The target is the ferric uptake regulation protein from Pseudomonadota.

Target sequence: MKTRDDMKRPDEKLTRNQALVFDCLSGSEAPISAYTILDRLRDQGFKAPLQVYRALEKLTEAGLVHRLESLNAYVACAHPHQDCSHHGMTAFAICEGCGAVIEFHAHDIEEALGRLARSKGFRPGAMTVEMRGLCAACASGEA

Starting binder, a 66-residue minibinder: DELSDDEFLQVRLRIKGENGTVLEIFIEANDKEPLEPFVEELIAALLKAFPDAEIIEIEAELKRRN

The two are predicted to dock like this:
Amino acid sequence: MKTRDDMKRPDEKLTRNQALVFDCLSGSEAPISAYTILDRLRDQGFKAPLQVYRALEKLTEAGLVHRLESLNAYVACAHPHQDCSHHGMTAFAICEGCGAVIEFHAHDIEEALGRLARSKGFRPGAMTVEMRGLCAACASGEA
Amino acid sequence: DELSDDEFLQVRLRIKGENGTVLEIFIEANDKEPLEPFVEELIAALLKAFPDAEIIEIEAELKRRN
């Protein structure tokens, strides 16, 4: 019989390496690179970048982690989701002062982009919007 | 003209707004032909919505899936 811990885990059971990488990202307030993840997990048996990239790939496929293309860095998903209706687009606001990242899903923007794509016969794979600027605290002179 | 099953294009649009805000849009495409008309119309719509914005960069890169 499975323990109650197996039934309490999020959407799927993670391997040890996947869990360690996810915990590293979940504990970070800012995006971190695969290299930084490797460096932080070296004492947990991570010796090669491929171990980190394989875990990140699986975590991204599961919707638990997002890659920020503009930064070549990763964040834990703010809404580990089971909602399939917005698989096509993810949006992020990134503060260049403090590194804060806000993940959001703007359904009106997704619908407008979808209509535009259909009007041109284009069926996109993934679409990511990344906006870089300053949060209110950083814009007001460093809180 | 079609990409193979293990290939896709990634397009990056980089747009700079008036406060130094940078907007980047990354688009993955499995088909080449409709991509360009879509990107052209997207740029036109962005510049209409943000008339002071400047397109800094448009790049396309052929990538392979794992």
């Amino acid at each position: 019989m499975k323990t109650r811990d197996d039934m309490k885990r999020p959407d799927e059971k993670l391997t040890r390496n996947q869990a360690l990488v996810f915990d590293c990202l979940s504990g970070s307030e800012a995006p971190i690179s695969a290299y930084t993840i490797l460096d932080r997990l070296r004492d947990q048996g991570f010796k090669a970048p491929l171990q980190v990239y394989r875990a990140l790939e699986k975590l991204t496929e599961a919707g638990l982690v997002h890659r920020l293309e503009s930064l070549n860095a990763y964040v834990a998903c703010a809404h580990p989701h089971q909602d399939c209706s917005h698989h096509g687009m993810t949006a992020f606001a990134i503060c260049e002062g403090c590194g804060a990242v806000i993940e959001f899903h703007a359904h009106d923007i997704e619908e407008a982009l979808g209509r535009l794509a259909r009007s041109k016969g284009f069926r996109p794979g993934a679409m990511t919007v990344e906006m870089r600027g300053l949060c209110a605290a950083c814009a007001s002179g460093e809180a | 003209d079609e990409l193979s099953d293990d290939e896709f294009l990634q397009v990056r649009l980089r747009i700079k707004g008036e406060n130094g805000t940078v907007l980047e849009i990354f688009i993955e495409a499995n088909d080449k032909e409709p991509l360009e008309p879509f990107v052209e119309e997207l740029i036109a719509a962005l510049l209409k919505a943000f008339p002071d914005a400047e397109i800094i960069e448009i790049e396309a890169e052929l990538k392979r899936r794992n």

Every structure and outcome here is computed, and none has been measured by experiment.

We begin with Glu24Lys/Phe26Met in the binder, and predicted affinity for the target worsens sharply. In the starting design, both residues sit on the second strand, which hydrogen-bonds backbone to backbone with the target's Glu130 and Thr128. Phe26 also packs against the target's Glu69, Ser70, Thr128 and Glu130. Lysine might seem a better neighbor for Glu130 than glutamate, but the variant cannot be placed on the target with confidence. Losing the broad aromatic ring is a plausible cause, though either substitution could be responsible.

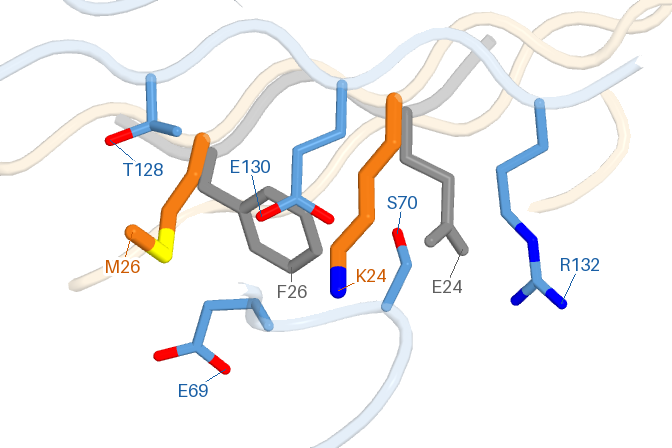
Glu24Lys/Phe26Met near the target's Glu69, Ser70, Thr128, Glu130 and Arg132, with old side chains gray, new ones orange and target residues blue. Here and below, any dashes link polar atoms that lie close in one sampled model; some don't hold up in repeat predictions, and the text doesn't count them.

The next variant is Leu23Met/Glu28Pro, and the predicted verdict is destabilizing for binding. Met23 keeps leucine's contact with the target's Met131 and adds Val129. Pro28 packs against the target, but loses the backbone hydrogen bonds that Glu28 makes with Gly125 and Ala126. Proline has no amide hydrogen to donate, so it probably frays the strand pairing.

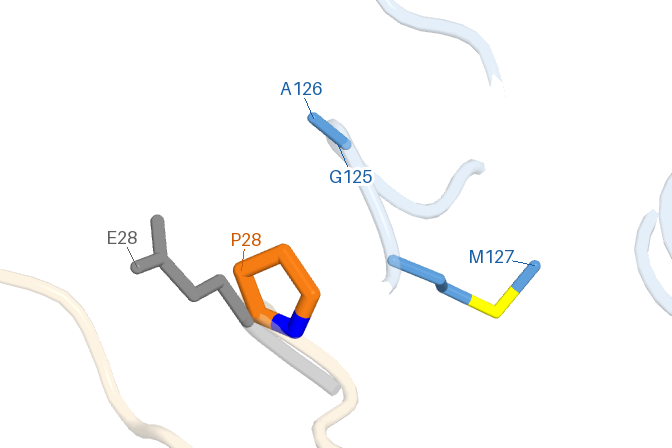
Glu28Pro beside the target's Gly125, Ala126 and Met127.

Computed against the current lead, still the starting design, Val22Ile/Glu57Asp comes out about flat for binding. Isoleucine, like valine, packs on the target's Arg132 and keeps the backbone hydrogen bond to it. The binder's residue 57, on the third strand, has no lasting target contact in either form. We leave both substitutions behind.

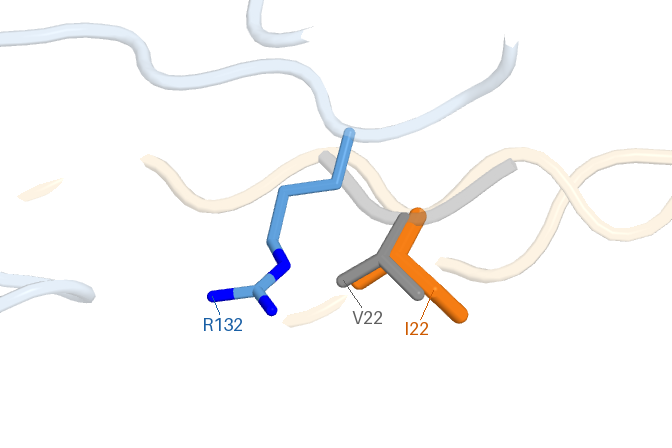
Val22Ile beside the target's Arg132.

With Arg14Asn/Val22Met introduced, predicted affinity rises, and this becomes the current lead. Arg14, on the first strand, holds a positive charge close to the target's Arg132. Asparagine removes that charge, and the binder's Glu24 now forms a salt bridge with Arg132. Met22 keeps its backbone hydrogen bond, though it packs less on that arginine here. Relief of repulsion is the likely explanation, but the pair is not separated.

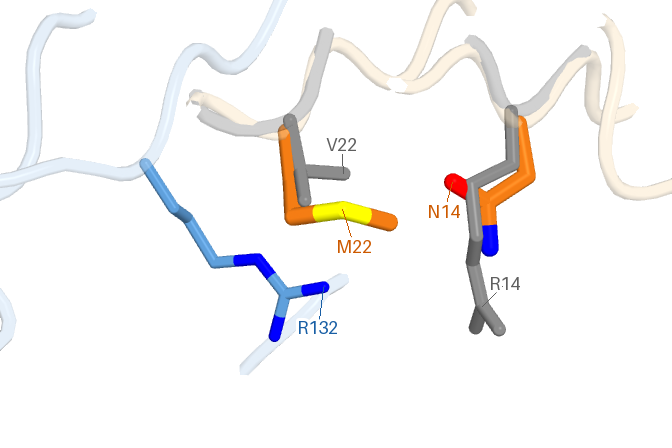
Arg14Asn/Val22Met around the target's Arg132.

Now take Leu23Met/Ile25Val. Predicted affinity worsens. Both positions keep their hydrophobic partners on the target, Val129 and Met131 for residue 23 and Val129 for residue 25, while the binder's Thr21 loses Met131. A smaller valine and a more flexible methionine may fit this surface less snugly.

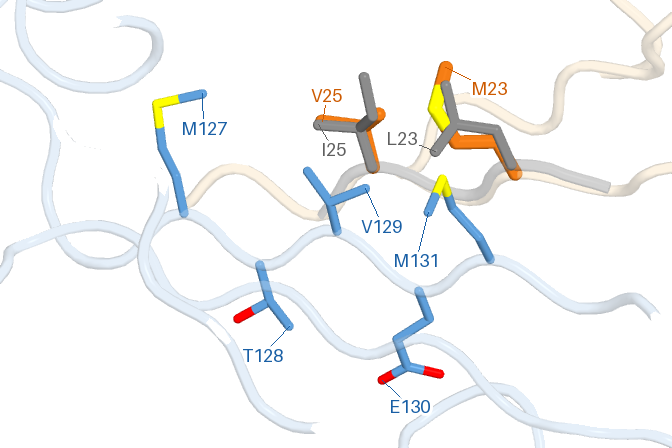
Leu23Met/Ile25Val along the target's Met127 to Met131.

For Thr21Val/Glu28Asp, the predicted verdict is stabilizing, and both substitutions join the current lead. Val21 packs on the target's Met131 as threonine does, while Asp28 preserves the packing and backbone hydrogen bonds at Gly125 and Ala126. The unchanged contacts do not explain the gain, although trading a hydroxyl for a methyl group should suit a methionine neighbor.

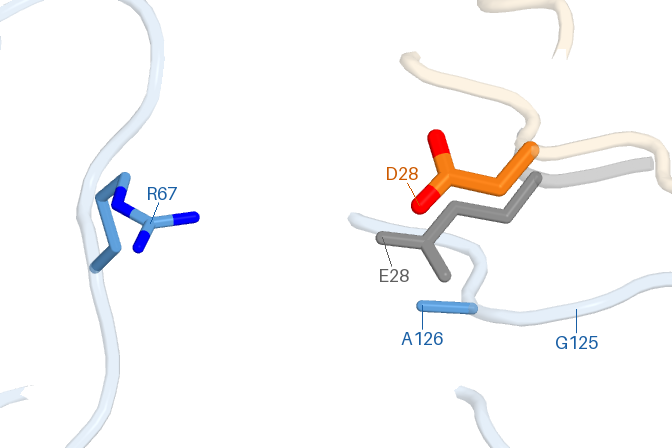
Glu28Asp with the target's Arg67, Gly125 and Ala126.

Against that lead, the computed outcome for Phe26Tyr/Glu41Ala is roughly level, so we do not keep it. Tyrosine retains the backbone bond and most of the ring's packing, dropping only the target's Ser70. On the binder's first helix, Ala41 still touches the target's Leu116 and Lys120 but gives up the salt bridge to Lys120. That bridge appears dispensable, unless tyrosine is compensating.

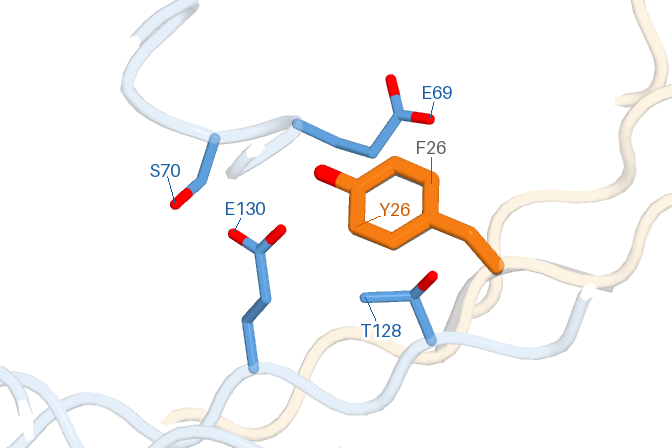
Phe26Tyr among the target's Glu69, Ser70, Thr128 and Glu130.

When Glu24Gly/Asn66Leu goes in, predicted affinity rises, and the current lead takes on both substitutions. Glycine keeps the backbone hydrogen bond to the target's Glu130 while removing a negative charge beside it. At the binder's C-terminus, Asn66 only grazes the target's Glu57, whereas Leu66 packs against it and hydrogen-bonds to it through the backbone. Either change could outweigh the contact that the binder's Leu23 loses with Met131.

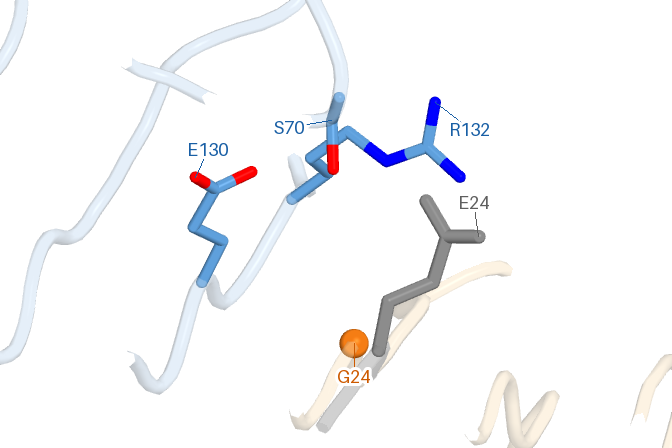
Glu24Gly near the target's Ser70, Glu130 and Arg132.

The next step is Glu2Pro/Phe26Tyr. Predicted affinity is about maintained, and the lead stays. Residue 2 lies in a loop with no persistent target contact. Tyr26 preserves the contacts of phenylalanine and this time adds the target's Ser70, so the site seems to accept either ring.

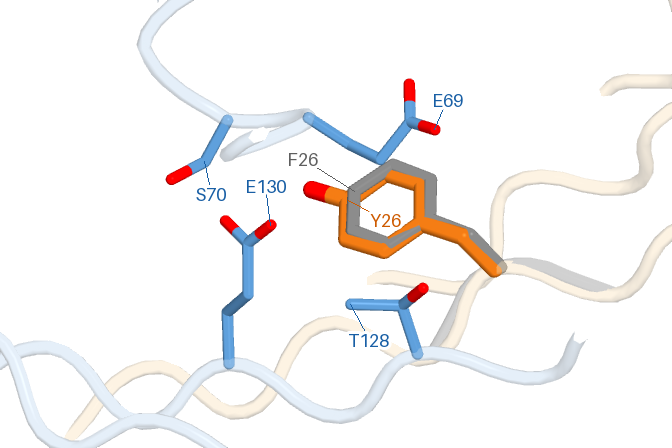
Phe26Tyr against the target's Glu69, Ser70, Thr128 and Glu130.

The variant Asp28Thr/Glu41Ile is predicted to destabilize binding. Thr28 keeps the backbone bonds to the target's Gly125 and Ala126 but no longer packs on them. Ile41 touches Leu116 and Lys120 without a salt bridge. Since alanine loses that bridge at no evident cost, better suspects are the lost packing at position 28 and isoleucine's branched shape, which is less comfortable in a helix.

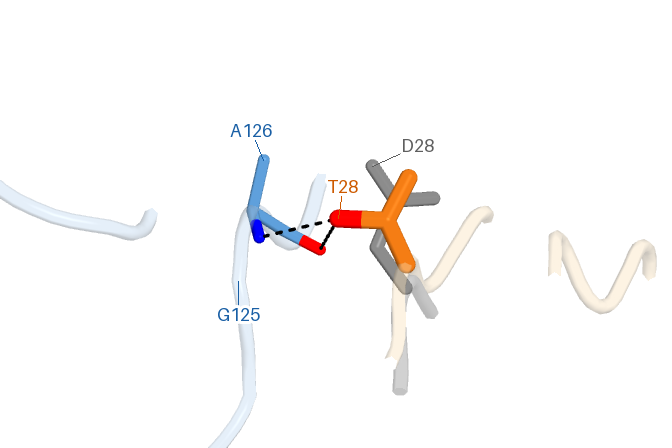
Asp28Thr beside the target's Gly125 and Ala126.

Computed against the current lead, Gly20Met/Leu35Phe is strongly negative for binding. Gly20, at the start of the second strand, just brushes the target's Arg132, while methionine reaches Met131. Phe35 packs on the target's Phe122, as leucine does. Other contacts appear, but the binder's Gln10 loses its hydrogen bond to Glu69, Asp28 its packing on Ala126, and Ala29 its packing on Phe122. The added bulk seems to shift the whole fit.

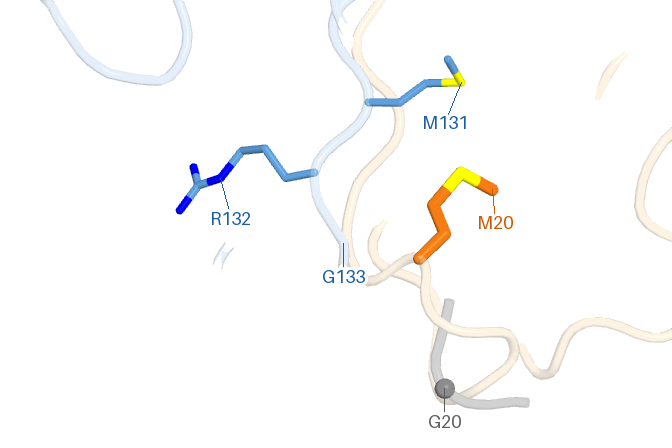
Gly20Met near the target's Met131, Arg132 and Gly133, with the old binder laid onto the new pose.

With Leu23Val/Phe38Leu, predicted affinity falls steeply. Val23 picks up the target's Met131, where leucine makes only glancing contact with Val129 and Glu130. On the helix, however, Phe38 spans the target's Leu116, Ala117 and Phe122, and Leu38 reaches only Phe122. The smaller side chain probably leaves this hydrophobic patch underfilled.

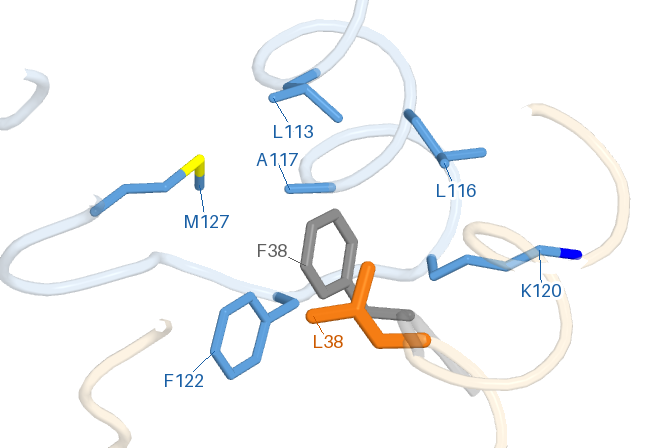
Phe38Leu facing the target's Leu113, Leu116, Ala117, Lys120, Phe122 and Met127.

We move to Asn14Gln/Glu41Trp, and predicted affinity worsens. Asn14 hardly meets the target's Arg132, while the longer glutamine packs on Ser70. Trp41 keeps contact with Leu116 and Lys120, but the salt bridge goes, and the binder's Pro37 loses Lys120. The large ring may crowd this edge of the helix.

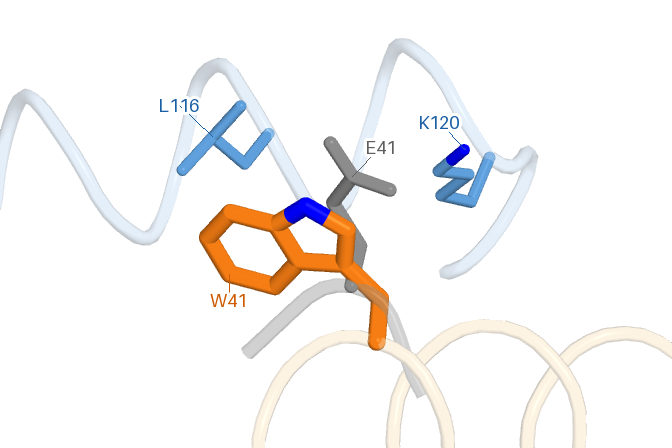
Glu41Trp beside the target's Leu116 and Lys120.

For Leu23His/Glu41Val, the predicted verdict is severely destabilizing. No reliable complex emerges, so there are no new contacts to read. Histidine puts a polar ring where leucine lies near the target's Val129, and valine replaces the salt-bridging glutamate with a poor helix former. Either could disturb the binder's fold as well as its interface.

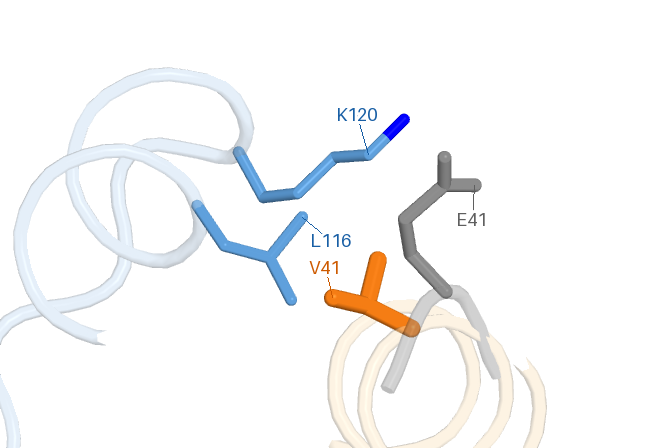
Glu41Val near the target's Leu116 and Lys120, with the variant laid onto the earlier design's pose.

Set against the current lead, Val21Tyr/Asp28Trp computes as far less favorable for binding. Tyr21 gives up valine's packing on the target's Met131 and only skims Arg132. Trp28 keeps the backbone bonds and spreads over Glu69, Ala126, Met127 and Thr128, while the binder's Phe26 loses Thr128. The new ring may simply be competing with an existing one for the same surface.

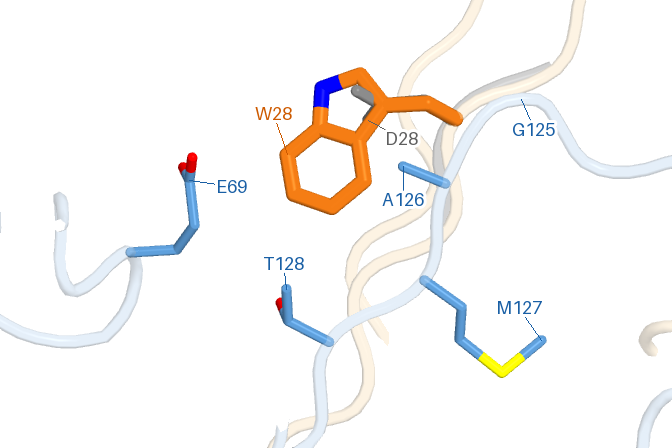
Asp28Trp among the target's Glu69 and Gly125 to Thr128.

Once Gly20Asn/Glu41Ser is introduced, predicted affinity drops a long way. Asn20 makes only faint contact with the target's Arg132 and Gly133, and Ser41 stays against Leu116 and Lys120 without the salt bridge. Farther off, the binder's Gln10 loses its bond to Glu69 and Phe26 loses Thr128. As in the Gly20Met variant, the pose appears to shift, perhaps because this backbone needs glycine's flexibility.

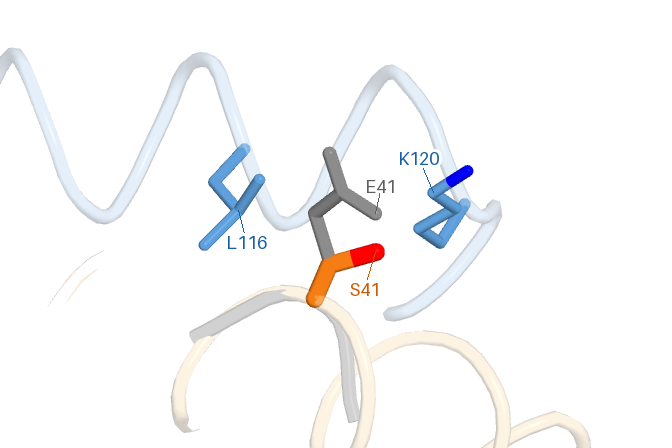
Glu41Ser beside the target's Leu116 and Lys120.

Next comes Ala29Leu/Leu42Met. Predicted affinity worsens greatly, and no trustworthy pose is found. In the lead, Ala29 packs on the target's Phe122, while Leu42, on the helix, lightly touches Leu113 and Leu116. There may be no room for leucine at position 29, but without a pose that remains a guess.

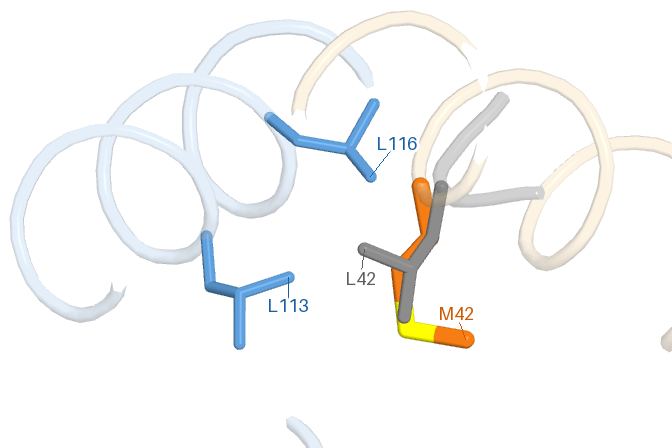
Leu42Met near the target's Leu113 and Leu116.

The variant Gly20Ala/Glu41Ser is predicted to be heavily destabilizing, again with no dependable placement on the target. Gly20 contributes little contact, so any harm from an added methyl group would probably act through the binder's backbone. Serine cannot bridge to the target's Lys120 and favors helices less than glutamate or alanine does. We cannot divide the blame.

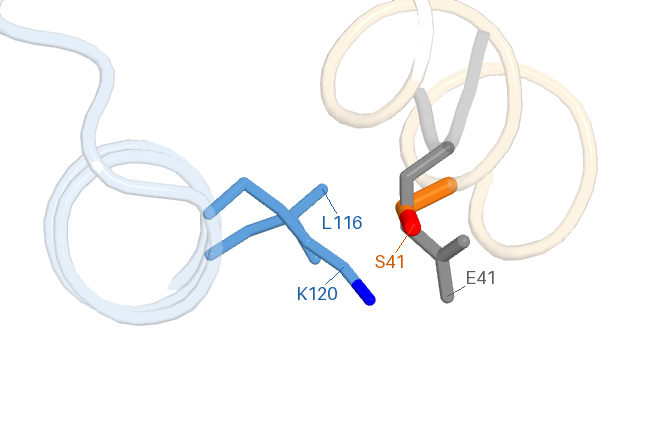
Glu41Ser with the target's Leu116 and Lys120.

Computed against the current lead, Gln10Lys/Phe26Tyr is negative for binding. On the first strand, Lys10 replaces glutamine's hydrogen bond to the target's Glu69 with packing and a salt bridge. Tyr26 keeps the same contacts as phenylalanine. Tyrosine's earlier neutral showings point toward lysine as the cause, but the contacts do not explain the loss.

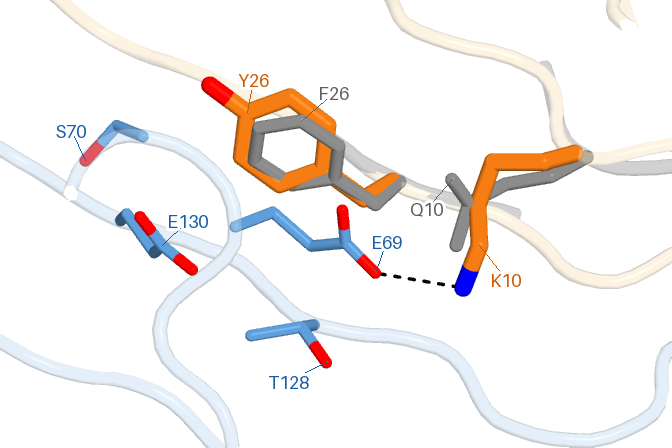
Gln10Lys/Phe26Tyr near the target's Glu69, Ser70, Thr128 and Glu130.

The best design overall carries Arg14Asn/Thr21Val/Val22Met/Glu24Gly/Glu28Asp/Asn66Leu. Its interface is modelled with confidence, and it is predicted to bind far better than the starting design.

Final sequence: DELSDDEFLQVRLNIKGENGVMLGIFIDANDKEPLEPFVEELIAALLKAFPDAEIIEIEAELKRRL

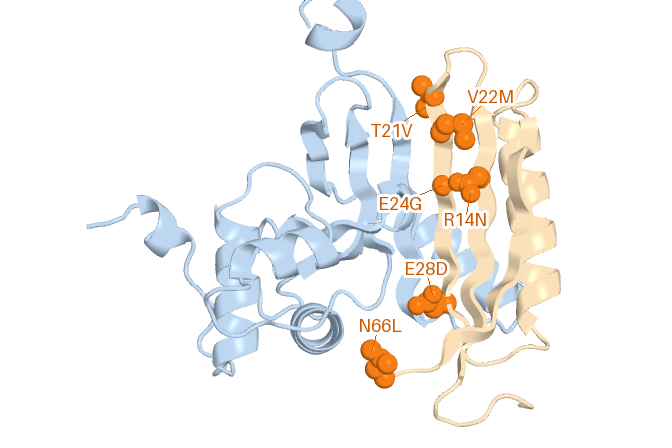
The whole final complex, with the target pale blue, the binder pale orange and the side chains that differ from the start as orange spheres.

So what does this target want? The predictions favor a binder strand that pairs with the target from Gly125 to Arg132, using the backbone at binder positions 22, 24, 26 and 28. Along it, they favor a compact hydrophobic residue at 21 against Met131, phenylalanine or tyrosine at 26 across Glu69, Thr128 and Glu130, and an acidic residue at 28, with aspartate in the best design. Leu23 and Ile25 are best left in place.

They also favor hydrophobic cover for the target's Phe122, supplied by the binder's Ile27, Ala29, Pro34, Leu35 and Phe38, with that last ring extending to Leu116 and Ala117. Position 41, facing the target's Lys120, suits glutamate and appears to tolerate alanine. At the edges, the favored design has Gln10 for the target's Glu69, Leu66 for its Glu57, and no charge at binder positions 14 and 24, near its Arg132 and Glu130.

The predictions argue against proline in the paired strand, replacing Gly20, shrinking Phe38, adding bulk at 21, 28, 29 or 35, and putting isoleucine, valine, tryptophan or serine at 41. Because every substitution is tested alongside another, these preferences are inferences, and an extra contact or salt bridge alone is no assurance of better predicted binding.